The target was 5-carboxymethyl-2-hydroxymuconate isomerase, an enzyme from Gammaproteobacteria. Its binding site was a helical surface where charged side chains lay alongside small polar and hydrophobic ones.

Target sequence: MPHVYLEYTAGVGSDVNFKEASQRLHNTLVEVSGLRLDLVKTRLIRYDSYFVGDCVEPQEFIHLNVSTVSGKAGDDEKRHTISSLLLEVLADIFEPVLRQQKVDISVQITEVPASGYVRIRSTFLEP

The starting binder, a nanobody of 113 residues: EVQLVESGGGVVQPGGSLRLSCVASRIILKDRSQAWYRQTPGNQRDWLATILKSGIIDYADSVKGRFTVSRDNAKNTVYLQMNSLRPEDTALYYCRDSVRGYWGQGTLVTVSS

In silico complex, binder last:
Amino acid sequence: MPHVYLEYTAGVGSDVNFKEASQRLHNTLVEVSGLRLDLVKTRLIRYDSYFVGDCVEPQEFIHLNVSTVSGKAGDDEKRHTISSLLLEVLADIFEPVLRQQKVDISVQITEVPASGYVRIRSTFLEP
Amino acid sequence: EVQLVESGGGVVQPGGSLRLSCVASRIILKDRSQAWYRQTPGNQRDWLATILKSGIIDYADSVKGRFTVSRDNAKNTVYLQMNSLRPEDTALYYCRDSVRGYWGQGTLVTVSS
């Protein structure tokens, strides 16, 4: 952990280099939080069907959810710093899209109890 | 090309103070977040503080109450005021553009009798 979910609507229509974007988001997250870089996992989720507000005009959005074990992203002040920085990085990454369209970008940190999270890693050493 | 240039490092006795400056060129600091880091030989860089574009500042526990960050938008400069310096504060100090990850070259602070 952390698990990162970068969600975006299909109408964003982006030439973003998502590998490079993920590297920047991962570096920001671990530098402020002290989380382990090798444990950060990002998935990209594109939505083809979506609605916003009164559902009359199509509107686009980008949402980043960072899921981590409770306390691992620090206190309220630390979480505000992390989420604010991630938002700035996302806005820079999608800057060409933001110039062409009205797009809503948001960042959320979700904490989960340590008792509900377990993990193993495979090895290549003798089965 | 973007440049961040730190200055104000030097030798100071324990209990002393220094003010570090970071001047940016080809980026505008007022619309972005910046951070201060330090590094001792053989170790990774340690985060010290971040100033958000909003002006909200967050500090690492190790320096909270002793170090203060400020930003002068007219001079495109961010500062690190360091008070009550200790020998363990001896390090190479860096500023960083938090958004694109640009680093300065660093300025050396030595706290020694």
């Amino acid at each position: 952990m952390p698990h990162v979910y970068l969600e975006y609507t299909a109408g964003v229509g982006s030439d973003v280099n998502f590998k490079e974007a993920s590297q920047r988001l991962h570096n920001t997250l671990v530098e402020v939080s002290g989380l382990r870089l090798d444990l950060v996992k990002t998935r990209l989720i594109r939505y083809d069907s979506y609605f916003v507000g009164d559902c009359v005009e199509p509107q686009e959005f980008i949402h980043l959810n960072v899921s981590t074990v409770s306390g691992k992203a620090g206190d309220d002040e630390k979480r505000h710093t992390i989420s604010s920085l991630l938002l700035e990085v996302l806005a820079d990454i999608f800057e060409p899209v933001l110039r062409q369209q009205k797009v809503d970008i948001s960042v959320q940190i979700t904490e989960v109890p340590a008792s509900g999270y377990v993990r193993i890693r495979s090895t290549f050493l003798e089965p | 090309e973007v440049q961040l240039v730190e200055s104000g490092g030097g030798v100071v006795q324990p209990g002393g103070s220094l003010r570090l400056s970071c001047v940016a060129s080809r980026i505008i600091l007022k619309d972005r977040s910046q951070a201060w880091y330090r590094q001792t030989p053989g170790n990774q860089r340690d985060w010290l503080a971040t100033i958000l574009k909003s002006g909200i500042i967050d500090y690492a526990d190790s320096v909270k109450g002793r170090f203060t960050v400020s930003r002068d938008n007219a001079k495109n400069t961010v500062y690190l005021q360091m008070n009550s310096l200790r020998p363990e504060d001896t390090a190479l100090y860096y500023c960083r553009d938090s958004v694109r990850g640009y680093w300065g070259q660093g300025t050396l602070v030595t706290v020694s009798s």

All structures and binding outcomes described here came from computation, and none was measured. Residues are numbered sequentially along each chain, not by an antibody scheme.

The starting nanobody used its three binding loops, the CDRs, and part of its framework. In CDR1, S33 made hydrogen bonds to target E88. In CDR2, T50 and L52 rested against target T81 and L85, while D58 formed a salt bridge with target K78 and sat near the like-charged E77. In CDR3, R96 and R100 paired with target E31 and D92, respectively, and V99 met target R24, E88 and D92. From the framework, Y37 hydrogen-bonded to target E31 and W47 leaned on target K78. A script chose the edits, and each mutant was compared with the reference, meaning the best design up to that point.

The first mutant carried I57V in CDR2, and its predicted affinity was higher. Neither isoleucine nor valine kept a steady contact with the target, so the contacts did not explain why losing a methyl group helped. This mutant became the reference.

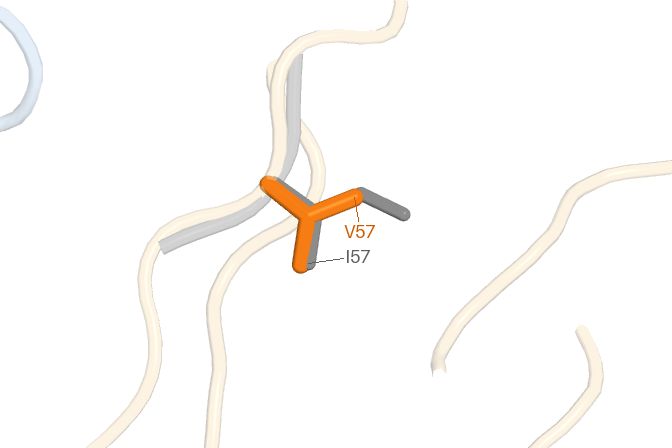
The I57V edit, with the old side chain gray and the new one orange; target residues, blue in close-ups, are too distant to be drawn here. Here and below, any dashes link polar atoms that lie close in one sampled model; the text follows the consensus of the predictions, so the two can differ.

With K53R, also in CDR2, computed binding went down sharply. The lysine had only grazed target E88, and with arginine the model could not place the nanobody reliably. Both side chains are positive, and so faint a contact offered no clear reason for the drop. The edit was discarded.

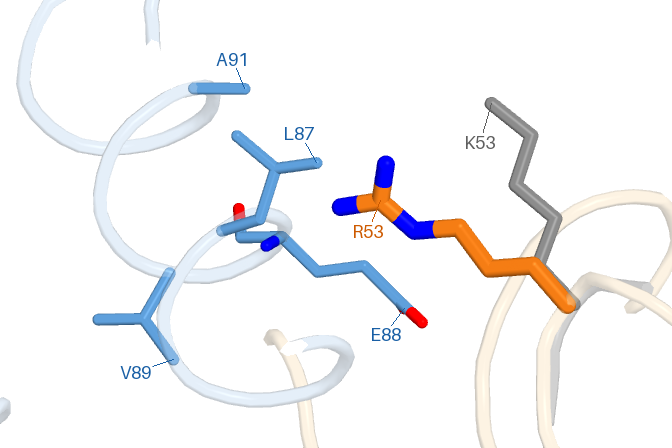
K53R laid onto the reference pose, with target L87, E88, V89 and A91.

R100K in CDR3 made the nanobody far less likely to bind, by the model. The arginine had lain against target D92 and formed a salt bridge with it, close to the positive target R24. Lysine could in principle pair with the same aspartate, but the mutant gave no dependable complex to inspect, which left the cause open. R100 stayed.

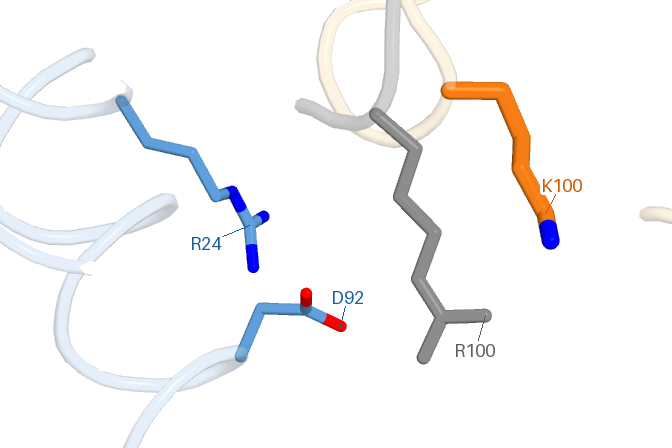
R100K superimposed on the reference pose, beside target R24 and D92.

Combining I28T in CDR1 with R100K gave a much lower predicted affinity. Binder I28 had no lasting contact with the target, whereas R100 had paired with target D92, and the mutant's placement was uncertain. Since R100K alone had already caused a large drop, this said little about I28T beyond its failure to rescue that edit. Neither was kept.

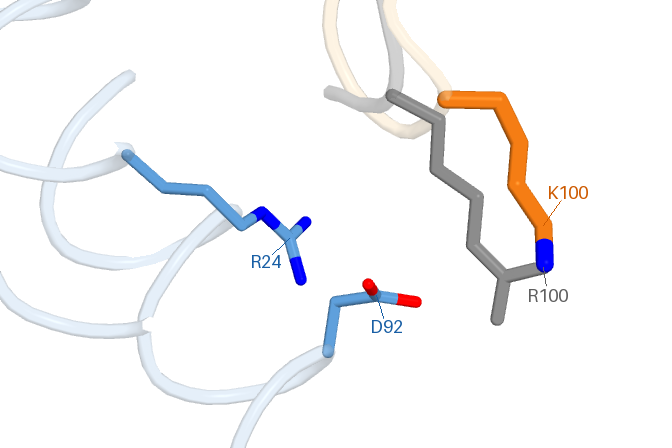
R100K from the double mutant, laid onto the reference pose near target R24 and D92.

The CDR2 edit L52R sent computed binding far down. Leucine had fitted against target T81, S84 and L85, an uncharged patch of helix, and the model found no convincing arrangement with arginine. A long, charged side chain probably suited this patch poorly, because burying a charge costs favorable interactions with water. The reference kept L52.

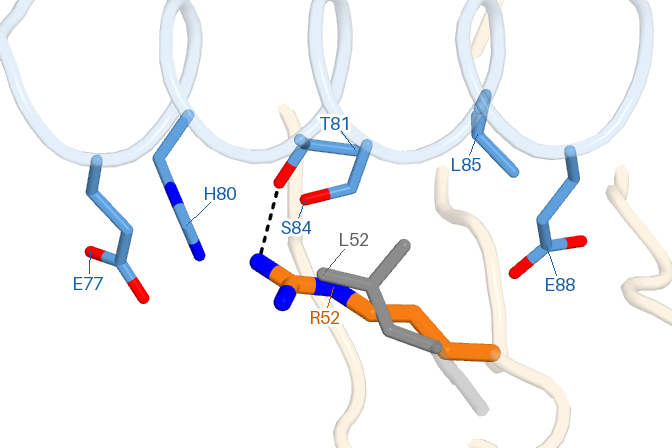
L52R among target E77, H80, T81, S84, L85 and E88.

Predicted affinity was much lower for R96F in CDR3. Arginine had formed a salt bridge with target E31, and the mutant could not be positioned with confidence. Phenylalanine offers a carboxylate neither a positive charge nor a side-chain hydrogen bond, so loss of that pairing was a plausible cause. The edit was dropped.

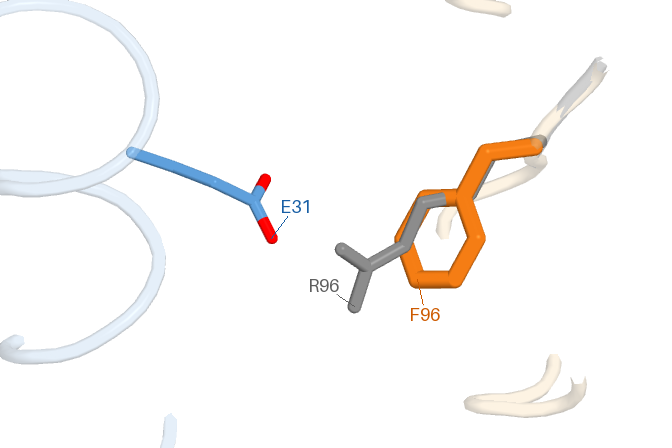
R96F overlaid on the reference pose, with target E31.

A mutant joining Y59N in CDR2 with S98A in CDR3 was less likely to bind, by the model. Binder Y59 had made no steady contact, while N59 brushed target K78. Binder S98 had lightly touched target L85 and V89, and A98 did the same while also just reaching target T28. These marginal differences did not account for the decline, and neither edit could be singled out. Both were left behind.

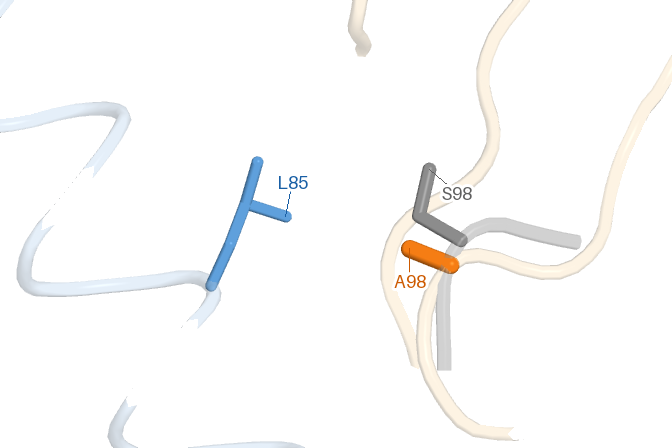
S98A from the double mutant, next to target L85.

When I56G was made in CDR2, computed binding went up. Isoleucine had only skimmed target H80, and glycine made no consistent contact, so the gain did not come from a new interaction at this position. Glycine allows backbone angles that isoleucine resists and may have let the loop settle more comfortably, though that was only an inference. The reference now carried I56G and I57V.

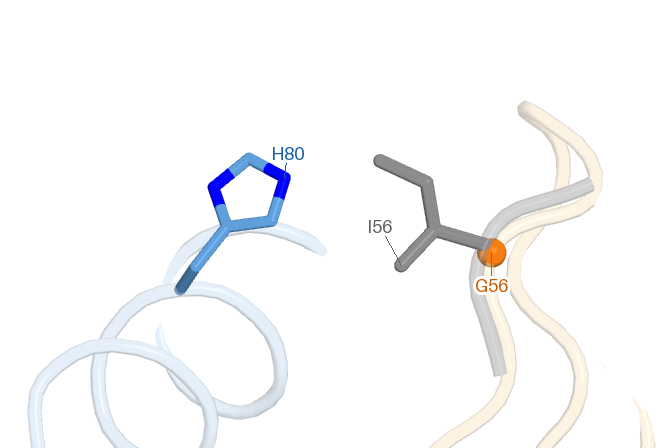
I56G with target H80.

S33N in CDR1 left predicted affinity far lower. Serine had been hydrogen-bonded to target E88, partly through backbone, and the asparagine mutant had no reliable placement. Asparagine is also polar, but hydrogen bonds depend on distance and angle, and its larger side chain may not have fitted where serine did. S33 was retained.

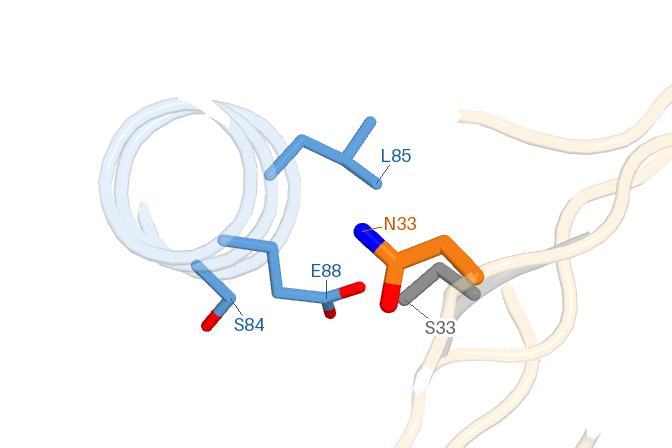
S33N laid onto the reference pose, with target S84, L85 and E88.

Computed binding went down steeply with R96E in CDR3. The edit put a negative side chain where arginine had paired with the negative target E31, and no trustworthy complex emerged. Repulsion may have contributed, but neutral phenylalanine had also fared badly, so the simplest reading of both mutants was that the salt bridge mattered. The reference kept R96.

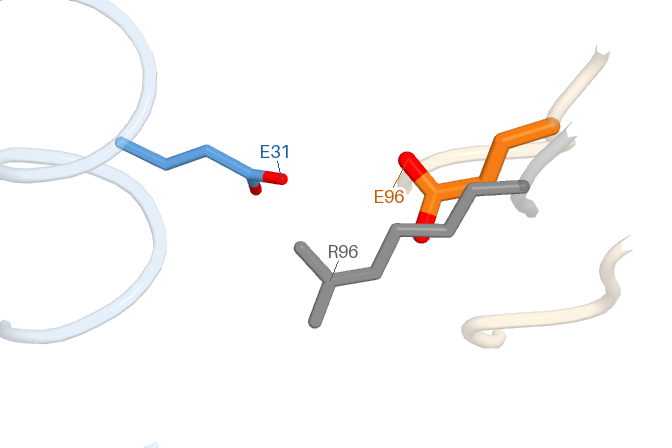
R96E with target E31.

R100K was then made on the reference containing G56, and predicted affinity was about the same. Lysine preserved the packing and salt bridge with target D92, without arginine's close approach to target R24. The contacts did not explain why the same edit had been so costly before I56G, but the contrast showed that a result in one sequence need not transfer to another. With no gain, it was not adopted.

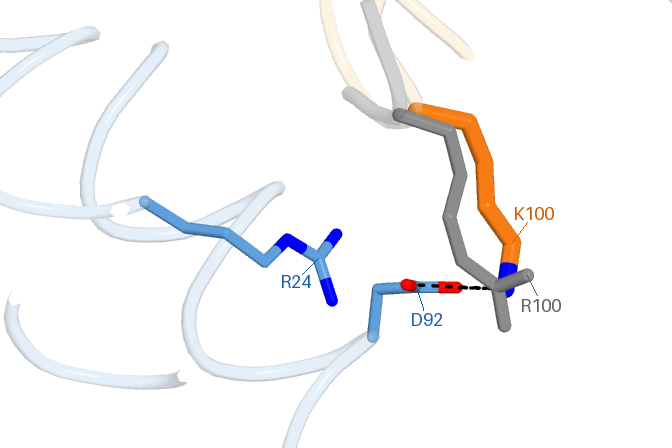
R100K with target R24 and D92.

The paired CDR2 edits V57T and D58T made the nanobody more likely to bind, by the model. Valine had lacked a steady contact, whereas T57 lightly met target E77. D58 had formed a salt bridge with target K78 and had both packed against and hydrogen-bonded to target T81. T58 gave up the salt bridge, kept the hydrogen bond and nestled against target E77, K78 and T81. A neutral hydroxyl and a methyl group may have suited this mixed-charge patch better than a carboxylate, although neither edit was tested alone. Both entered the reference, alongside G56.

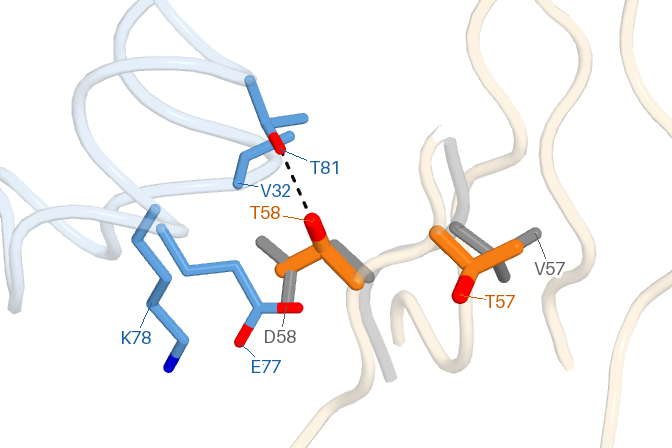
V57T and D58T with target V32, E77, K78 and T81.

For S33R in CDR1, predicted affinity was much lower. In place of serine's hydrogen bonds to target E88, arginine lay against target T28, hydrogen-bonded to it and formed a salt bridge with target E31. The whole nanobody shifted. Binder A35, Q44 and W47 gained contacts with target E31, D38 and V30, respectively, but W47 lost target V32, and binder T50 lost target T81 and L85. The new interactions apparently did not repay those losses, and, as with asparagine, a larger residue seemed ill suited to serine's place. The edit was rejected.

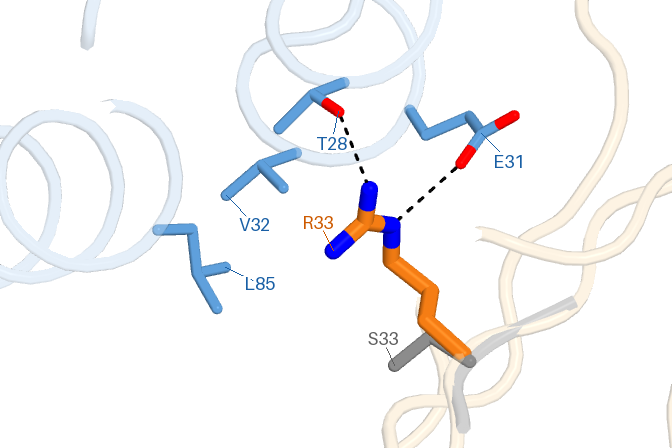
S33R with the old binder laid onto the new pose, showing target T28, E31, V32 and L85.

On the reference containing T57 and T58, R100K left computed binding essentially unchanged. Lysine again lay against target D92 and kept the salt bridge, while avoiding the like charge of target R24 brought no evident benefit. Either positive residue seemed adequate in this background, and R100 remained.

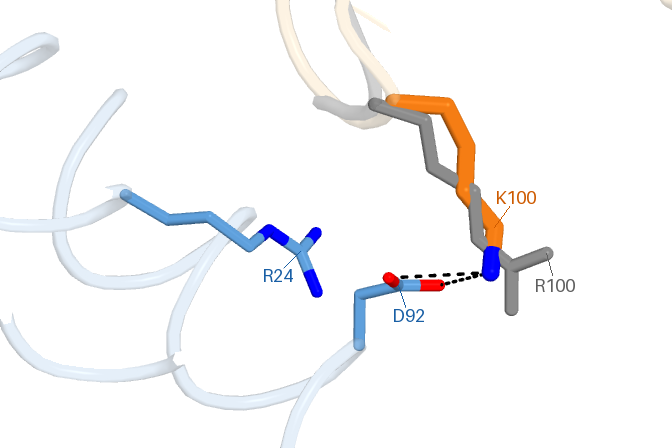
R100K beside target R24 and D92.

Repeating K53R in CDR2 gave a mutant about as likely to bind as the reference, by the model. Lysine by now rested against target E88, and arginine did likewise, with neither forming a salt bridge. The matching contacts fitted the level outcome, though they did not explain this edit's earlier large drop. K53 stayed.

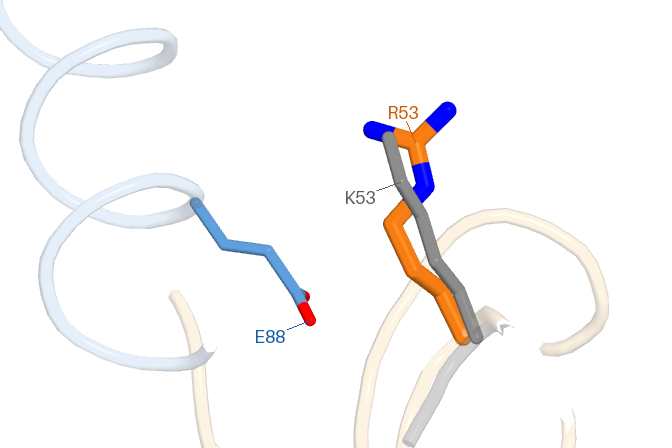
K53R with target E88.

Predicted affinity held roughly steady with Y59R in CDR2. Tyrosine and arginine each made only glancing contact with target K78. The position probably lay too far toward the rim of the interface for the added positive charge to matter much. The reference was unchanged.

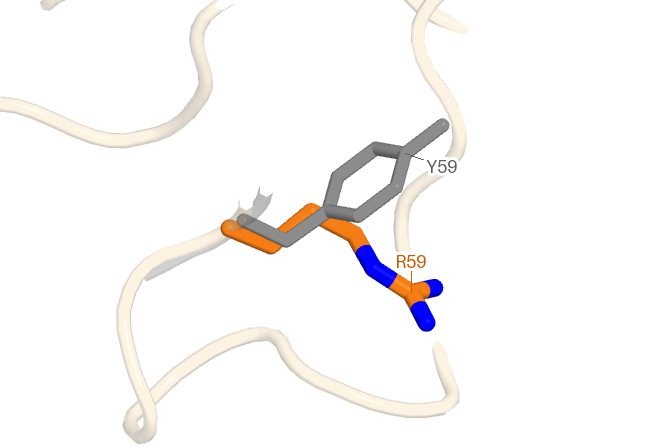
Y59R, with no target residue near enough to be drawn.

With Y59F in CDR2 and S98G in CDR3 together, computed binding went down a long way. The faint contacts of binder Y59 with target K78, and of binder S98 with target L85 and V89, disappeared. Elsewhere, binder K64 gained a salt bridge with target D75, and binder R100 no longer sat close to target R24. Glycine might have loosened the loop carrying R96 and R100, but the contacts did not explain so large a loss, and neither edit was isolated. Both were discarded.

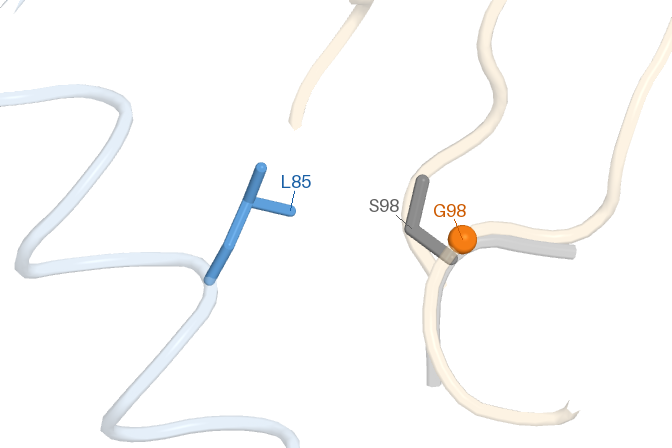
S98G from the double mutant, with target L85.

The best design overall was the reference carrying I56G, I57T and D58T, with position 57 having passed through valine. Its predicted affinity was far higher than that of the starting nanobody, and its interface was modelled with confidence.

Final sequence: EVQLVESGGGVVQPGGSLRLSCVASRIILKDRSQAWYRQTPGNQRDWLATILKSGGTTYADSVKGRFTVSRDNAKNTVYLQMNSLRPEDTALYYCRDSVRGYWGQGTLVTVSS

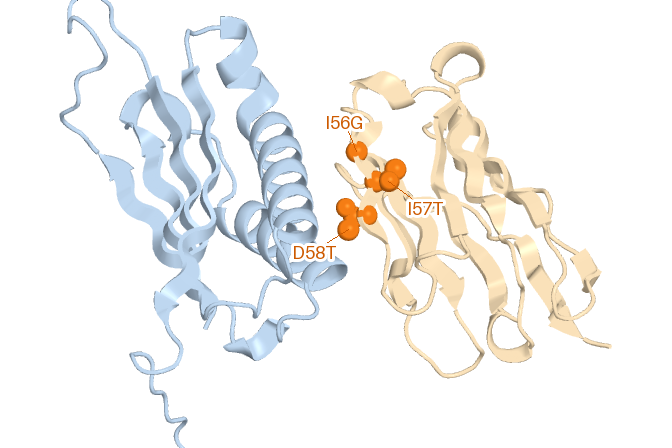
The whole final complex, with the target pale blue, the binder pale orange and the side chains that differ from the start as orange spheres.

Taken together, the predictions favored a binder that covered the uncharged patch at target T81, S84 and L85 and supplied partners for the acidic residues around it. Binder T50 and the hydrophobic L52 covered that patch, while the aromatic W47 lay against target V32 and K78. Target E31 was met by a positive R96 and a hydrogen bond from Y37, and target E88 by the small, polar S33, with binder K53 and V99 alongside. V99 also made a backbone hydrogen bond to target R24. Target D92 paired with a positive residue at binder position 100. Arginine there and lysine at 53 were the safer choices, since the alternatives were tolerated only in later backgrounds.

All the predicted gains came from binder positions 56 to 58, where the model favored glycine followed by two threonines, compact and neutral residues near target E77, K78 and T81. In the final complex, binder K64 also formed a salt bridge with target E77. The predictions argued against enlarging binder S33, putting arginine in place of L52 or removing the positive charge at 96. They also disfavored both paired changes at binder positions 59 and 98, which made S98 prudent to keep even though its own contribution was never separated.